The target is the putative mRNA interferase YoeB from Bacteroidota.

Target sequence: MSFGFTSQFKKDFKKLKSENSKLSSKVMELLFSIEDCLNRPLEGIGQPELLKGNLARCYSRRINQKHRLIYTYSSKDKIELISCYGHYSDK

Starting nanobody, numbered sequentially along its chain: QVQLVESGGGLVQAGGSLKVSCAASGRTSSIYAMAWFRQAPGKEREFVSGIDDDGNTNYADSVKGRFTISRDNTKNTVSLQMDSLKPEDTAVYYCAATLIRIDPEDWDELFVYWGQGTQVTVSS

Backbone model:
């Protein structure tokens, strides 16, 4: 079981930490929940959902009102963290 | 939730050796990597050494050849053997952990679990 990340996630995570350290802590809580629910990807905290359109096959979980964790499963127990700053519908 | 507790710090003469250890508890099976950072008075915290769950290690240039990191995943303990110590190694040494794969450029940015630190003092 592992979490990888994109360059965008790395950039986003820095922004979350500088904005409010509680937000980066929330991301880690979401990662624990993703790990706990590997066989049930739409269960757990953060209201997980499967995205559509150009983000198809990506999942979203809520960090707060403004921010979403976007990720995908690259295999059964490998997750790629794509972004965590802002909301995909605000683009 | 991950808790980290450091031990083994102390006072040592220049040229001497010291071993610090870090014990992880809680959700330890989720930990991908553990690392040592240090912070000297009036300076920013800096990366010292890290080890991932595959056993790959990294070292800051200032400690290469003198420090050795090791990890016992069955106990979730990481140790740092510090040899040929210099006064400039004096600092509080912090253990840190992450669930996310390590990139040398991201050591400070991706570690979110930290111990309270252990003091290492090297006298001349």
């Amino acid at each position: 079981m592992s979490f990888g990340f994109t360059s965008q996630f790395k950039k986003d995570f820095k922004k979350l930490k500088s904005e409010n350290s509680k937000l980066s802590s929330k991301v880690m809580e979401l990662l624990f929940s993703i790990e706990d629910c590997l066989n049930r990807p739409l269960e757990g905290i953060g209201q997980p959902e499967l995205l559509k359109g150009n983000l198809a096959r990506c999942y979203s979980r809520r960090i707060n009102q403004k921010h979403r964790l976007i990720y995908t499963y690259s295999s059964k127990d490998k997750i790629e963290l794509i972004s965590c700053y802002g909301h995909y519908s605000d683009k | 939730q991950v808790q980290l507790v450091e031990s083994g710090g102390g006072l040592v003469q220049a040229g001497g050796s010291l071993k610090v250890s870090c014990a992880a508890s809680g959700r330890t099976s989720s930990i991908y990597a553990m690392a040592w950072f240090r912070q000297a008075p009036g300076k920013e915290r800096e990366f010292v050494s890290g080890i991932d769950d595959d056993g790959n290690t990294n070292y800051a240039d200032s400690v290469k050849g003198r420090f050795t990191i090791s990890r016992d995943n069955t106990k979730n303990t990481v140790s740092l053997q510090m040899d040929s110590l210099k006064p400039e190694d004096t600092a509080v040494y912090y253990c840190a952990a992450t669930l996310i794969r390590i990139d040398p450029e991201d050591w400070d940015e991706l570690f979110v679990y930290w111990g309270q630190g252990t003091q290492v003092t090297v006298s001349s």

All structures and binding changes here are computational predictions, not experimental observations.

Round 1 makes D54G in the binder's CDR2, where the aspartate has no steady contact with the target. The variant is predicted to behave about like the starting design, which remains the baseline. The glycine makes no steady contact either.

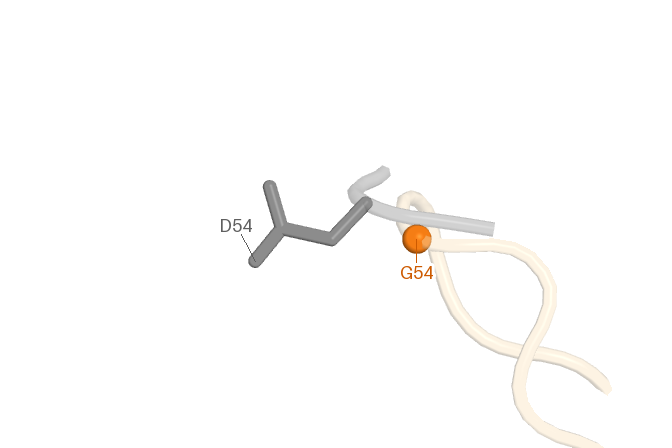
D54G, with the old side chain gray and the new residue orange; target residues, blue in these close-ups, are too distant to draw here. In every panel, a dashed line is a polar contact in that particular model; the description keeps to bonds found in a majority of the models.

Round 2 tries L99F in CDR3, replacing a leucine that rests against target F32. With this substitution, engagement will likely be impaired. No reliable binding pose emerges, but a rigid aromatic ring may be too bulky here.

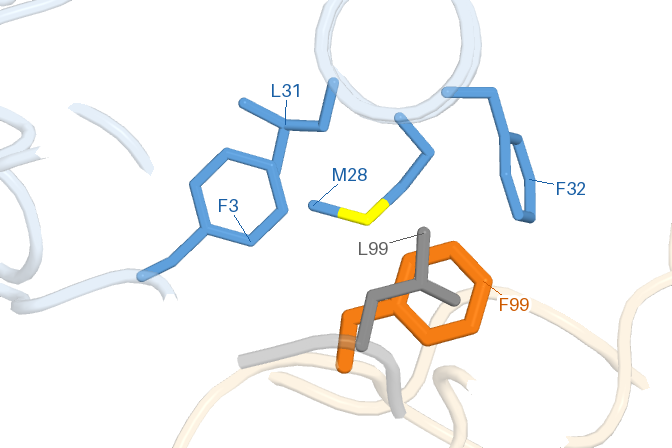
L99F beside target F3, M28, L31 and F32.

Round 3 pairs S30G with L99N. Both old residues touch target F32, and S30, in CDR1, also hydrogen-bonds to target E35. The variant is predicted to engage less strongly than the baseline. Its placement is uncertain, and losing either the serine hydroxyl or the leucine's nonpolar surface could be responsible.

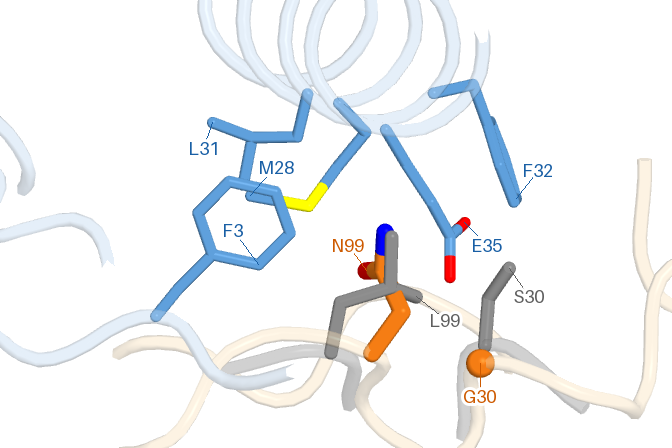
L99N and S30G laid onto the earlier pose, with target F3, M28, L31, F32 and E35.

Round 4 combines I100Y and D108S. Binder I100 sits among the hydrophobic target residues F5, F9, M28, L31 and L81, while D108 only grazes target K17. The variant is modelled as a compromised binder, with no dependable pose. Tyrosine may crowd the hydrophobic patch, though its effect cannot be separated from that of D108S.

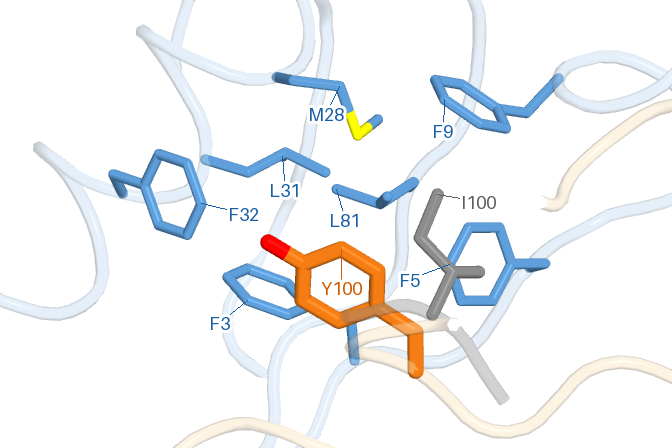
I100Y among target F3, F5, F9, M28, L31, F32 and L81.

Round 5 introduces S30L and V112R. The serine contacts target F32 and E35, and the valine lies against target F13 and M28. If the binder takes on both, engagement will likely suffer. The new contacts are unresolved, but a lost hydrogen bond and a charge placed against nonpolar residues are both plausible costs.

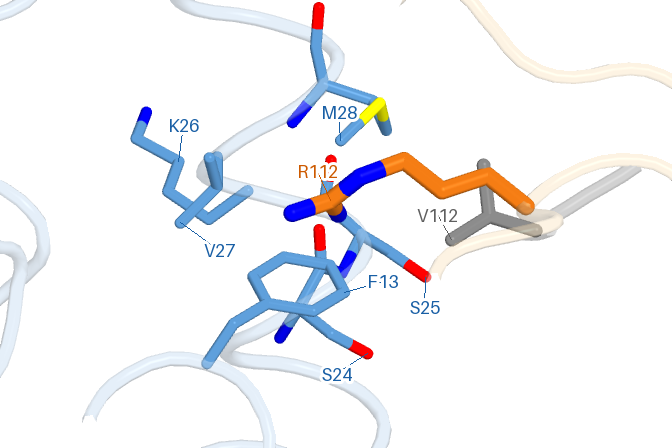
V112R laid onto the earlier pose, near target F13 and S24 through M28.

Round 6 makes I100V and L110T. The isoleucine occupies the hydrophobic patch, and the leucine touches target F5 and F13. Predicted engagement is weaker than the baseline's, and the binder cannot be placed with confidence. Both side chains shrink, so reduced hydrophobic packing is a reasonable guess.

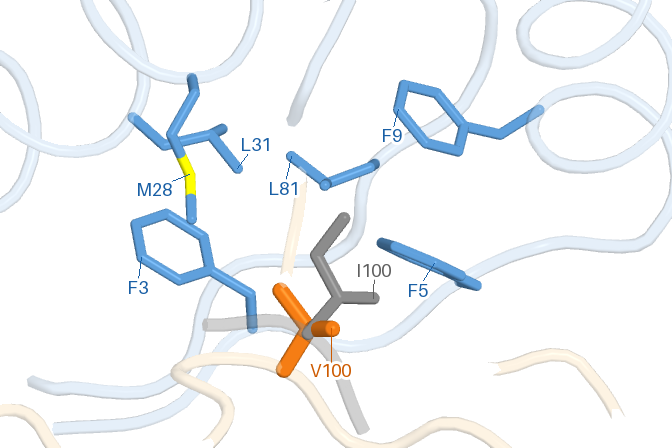
I100V among target F3, F5, F9, M28, L31 and L81.

Round 7 returns to the leucine beside target F32 with L99Q. The variant is predicted to be roughly equivalent to the baseline, which is still the starting design. Glutamine lies against target M28 and F32. This position apparently tolerates a flexible polar side chain better than a bulky ring.

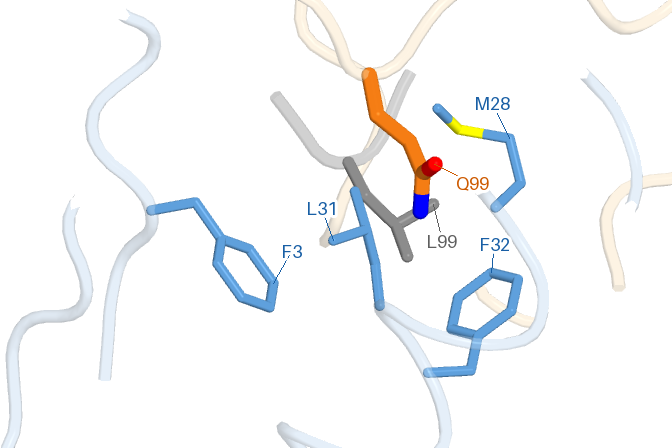
L99Q beside target F3, M28, L31 and F32.

Round 8 couples R27S with L99Y. Both old residues touch target F32, and R27 also forms salt bridges with target E35 and D36. With these substitutions, engagement is expected to be impaired. No trustworthy pose results. Serine cannot keep the salt bridges, and tyrosine may repeat the difficulty of L99F.

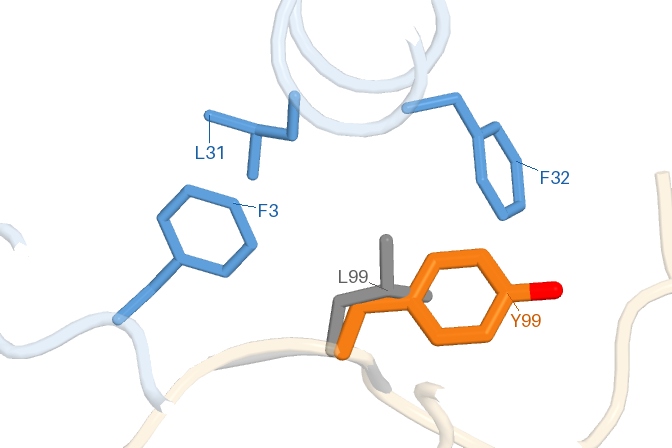
L99Y laid onto the earlier pose, with target F3, L31 and F32.

Round 9 makes D53R, at a CDR2 position with no lasting target contact. The variant is predicted to engage more strongly and becomes the baseline. R53 hydrogen-bonds to the backbone of target M1, and binder L99 gains contact with target L31. Arginine probably helps by offering the reach and hydrogen-bond donors that aspartate lacks.

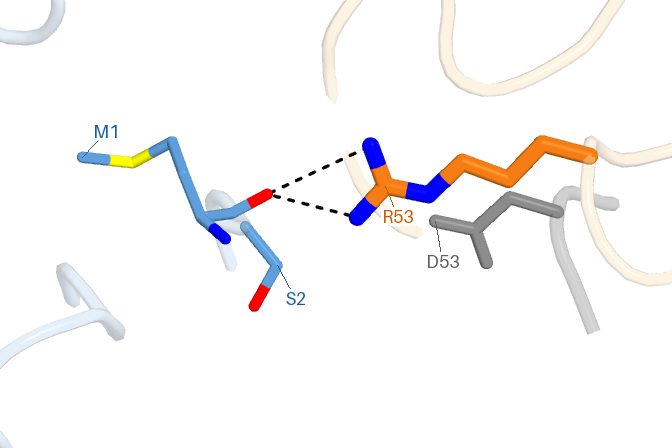
D53R beside target M1 and S2.

Round 10 tries R27T and R101L. Binder R27 contacts target F32, E35 and D36, while R101 shares a backbone hydrogen bond with F3 in a target strand. The variant is modelled as a poorer binder and is dropped. The pose shifts, leaving T27 just brushing target E35 and L101 just brushing target F5. Binder S30, L99 and I102 find new contacts, but others disappear, including the bond from R53 to target M1. The new packing apparently cannot repay the lost salt bridges and hydrogen bonds.

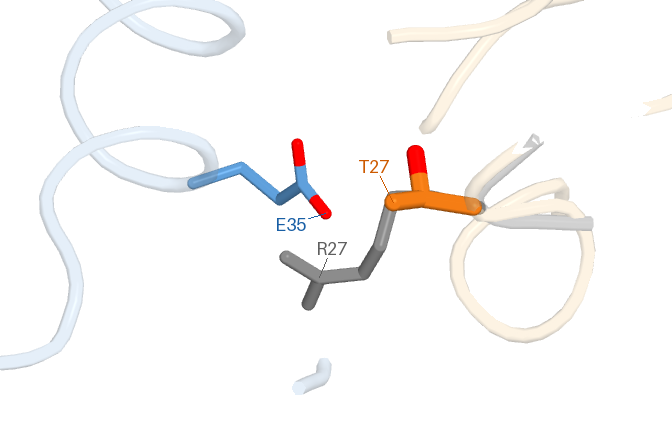
R27T near target E35, with the old binder laid onto the new pose.

Round 11 makes I100L, exchanging the isoleucine against target F5, F9, M28, L31 and L81 for its isomer. Engagement will likely be enhanced, and the substitution joins the baseline. L100 keeps steady contact only with target F5, and binder Q1 loses target F32. However, binder R101 gains a hydrogen bond to target S2 and a salt bridge to target E80. Leucine's different branching may let the neighboring residue settle better against the target's strands.

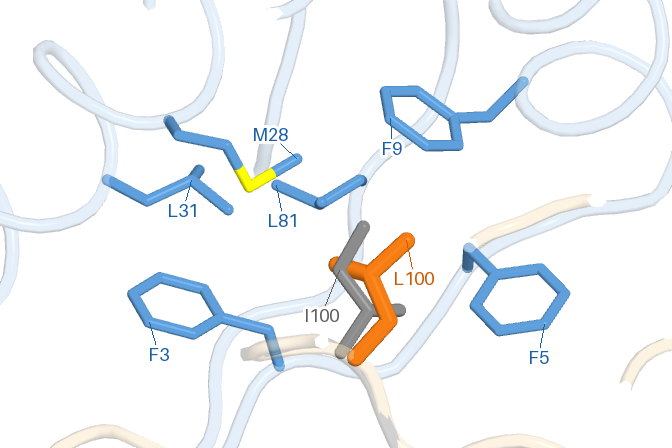
I100L among target F3, F5, F9, M28, L31 and L81.

Round 12 combines R101Y and D106L. Binder R101 now runs along target S2, F3 and G4 and pairs with E80, while D106 forms a salt bridge with target K10. The variant is predicted to engage far less strongly than the baseline. It has no reliable pose, but removing two charged partners of the target is a plausible cause.

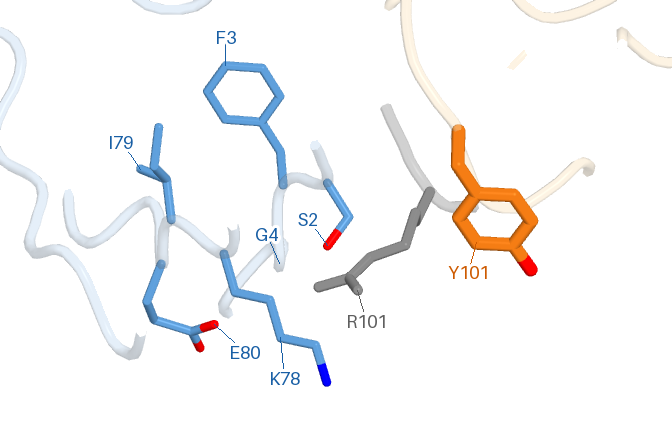
R101Y near target S2, F3, G4 and E80.

Round 13 brings E109D and V112M. The glutamate has a salt bridge to target K14 and a backbone hydrogen bond with target K17, and the valine touches target F13 and M28. The variant is modelled as an improved binder, and both substitutions are kept. D109 only skims target K14, whereas M112 retains the valine's partners. Flexible methionine may fit that nonpolar surface better, though neither substitution is tested alone.

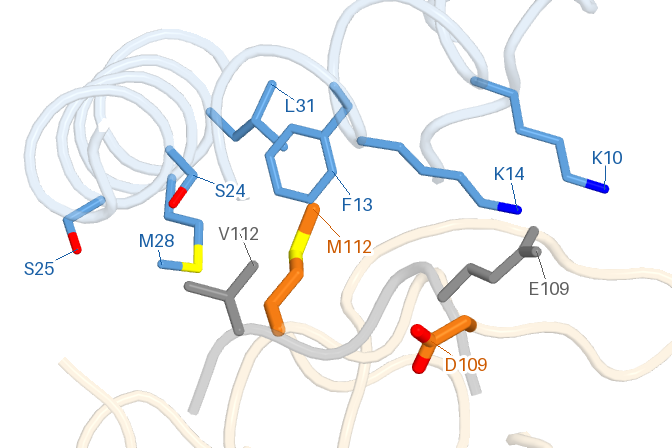
V112M and E109D with target residues including K10, F13, K14 and M28.

Round 14 makes R27D and S30K. Both old residues contact target F32 and E35, and the arginine also reaches target D36. With this pair, engagement will likely be severely impaired, so the baseline stands. The binder's placement is unclear. Aspartate would plausibly be repelled by the target's acidic residues, and lysine may not fit where serine does.

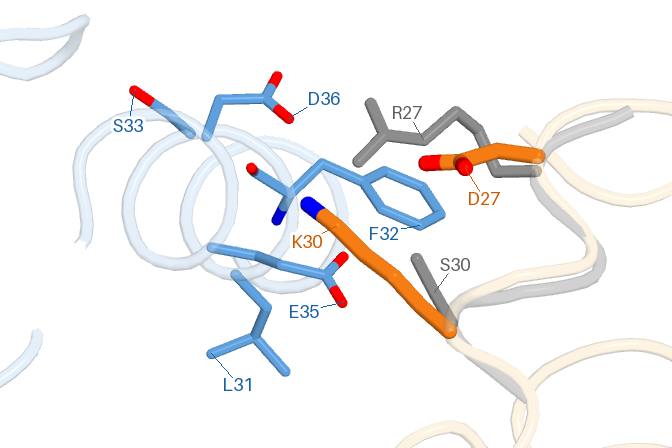
R27D and S30K laid onto the earlier pose, near target F32, E35 and D36.

Round 15 revisits D54G alongside F111M. Binder D54 still lacks a steady contact, and F111 only grazes target K17. The variant is predicted to engage more strongly and becomes the baseline. Neither position changes its contacts, but binder D106 gains target F5, D109 gains target K14 and K17, and R101 loses its salt bridge to target E80. The benefit seems indirect. D54G alone is about neutral in round 1, which points toward F111M, although the background has since changed.

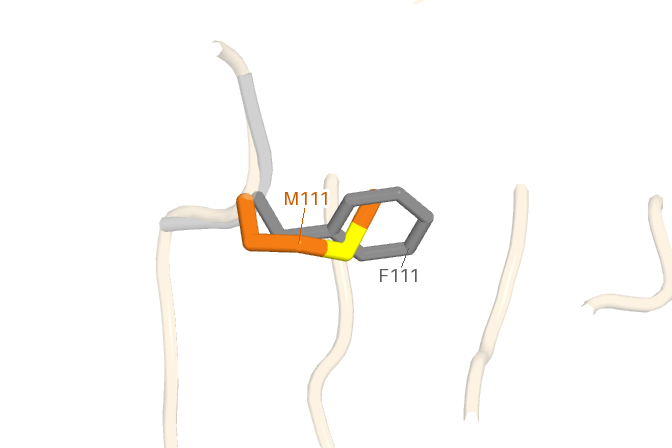
F111M, with no target residue near enough to draw.

Round 16 makes D103G and P104E. Neither old residue steadily contacts the target in this baseline, although D103 pairs with target K10 in the starting design. The variant is predicted to be an improved binder, and both substitutions are kept. The new residues make no steady contacts either, but binder E105 gains a backbone hydrogen bond with target K10. Adding glycine and removing proline may free the loop to adjust.

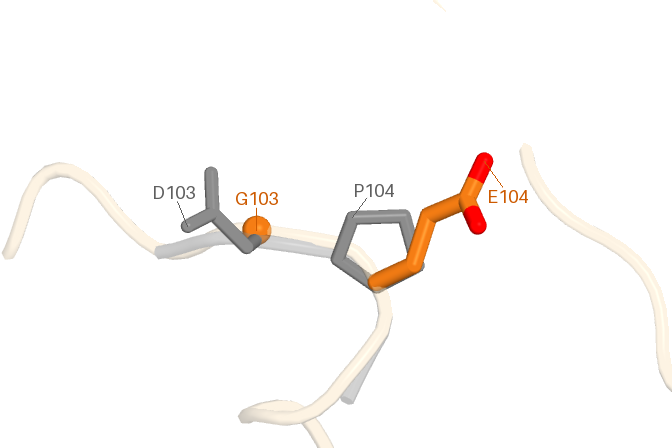
D103G and P104E, with no target residue near enough to draw.

The best design carries D53R, D54G, I100L, D103G, P104E, E109D, F111M and V112M. It is predicted to bind far better than the start, with a confidently modelled interface.

Final sequence: QVQLVESGGGLVQAGGSLKVSCAASGRTSSIYAMAWFRQAPGKEREFVSGIDRGGNTNYADSVKGRFTISRDNTKNTVSLQMDSLKPEDTAVYYCAATLLRIGEEDWDDLMMYWGQGTQVTVSS

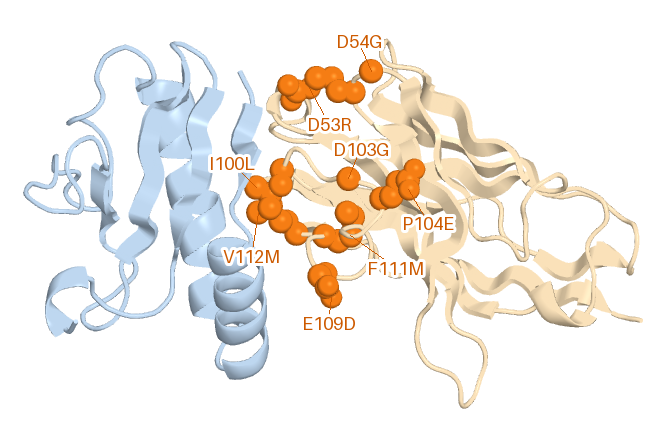
The final complex, with the target pale blue, the binder pale orange and side chains that differ from the start as orange spheres.

Against this target, the predictions favor a binder that covers the hydrophobic surface with medium-sized, nonaromatic side chains: L99 on target L31 and F32, L100 and L110 on target F5, and M112 on target F13 and M28. Binder Y113 adds a ring against target M28 and F32, and glutamine is tolerated at 99.

Around that core, they favor complementary polar groups. Binder R27 pairs with target E35 and D36, and S30 hydrogen-bonds to target E35. Binder R53 reaches the backbone of target M1, R101 bonds to target S2 and F3, and the acidic D106 and D109 meet target K10, with D109 also reaching K14. Loop positions with little direct contact can matter too.

The predictions disfavor an aromatic ring at binder position 99. On the weaker evidence of paired substitutions, they also argue against replacing R27, S30, R101 or D106, shrinking positions 100 and 110, or putting tyrosine at 100 or arginine at 112.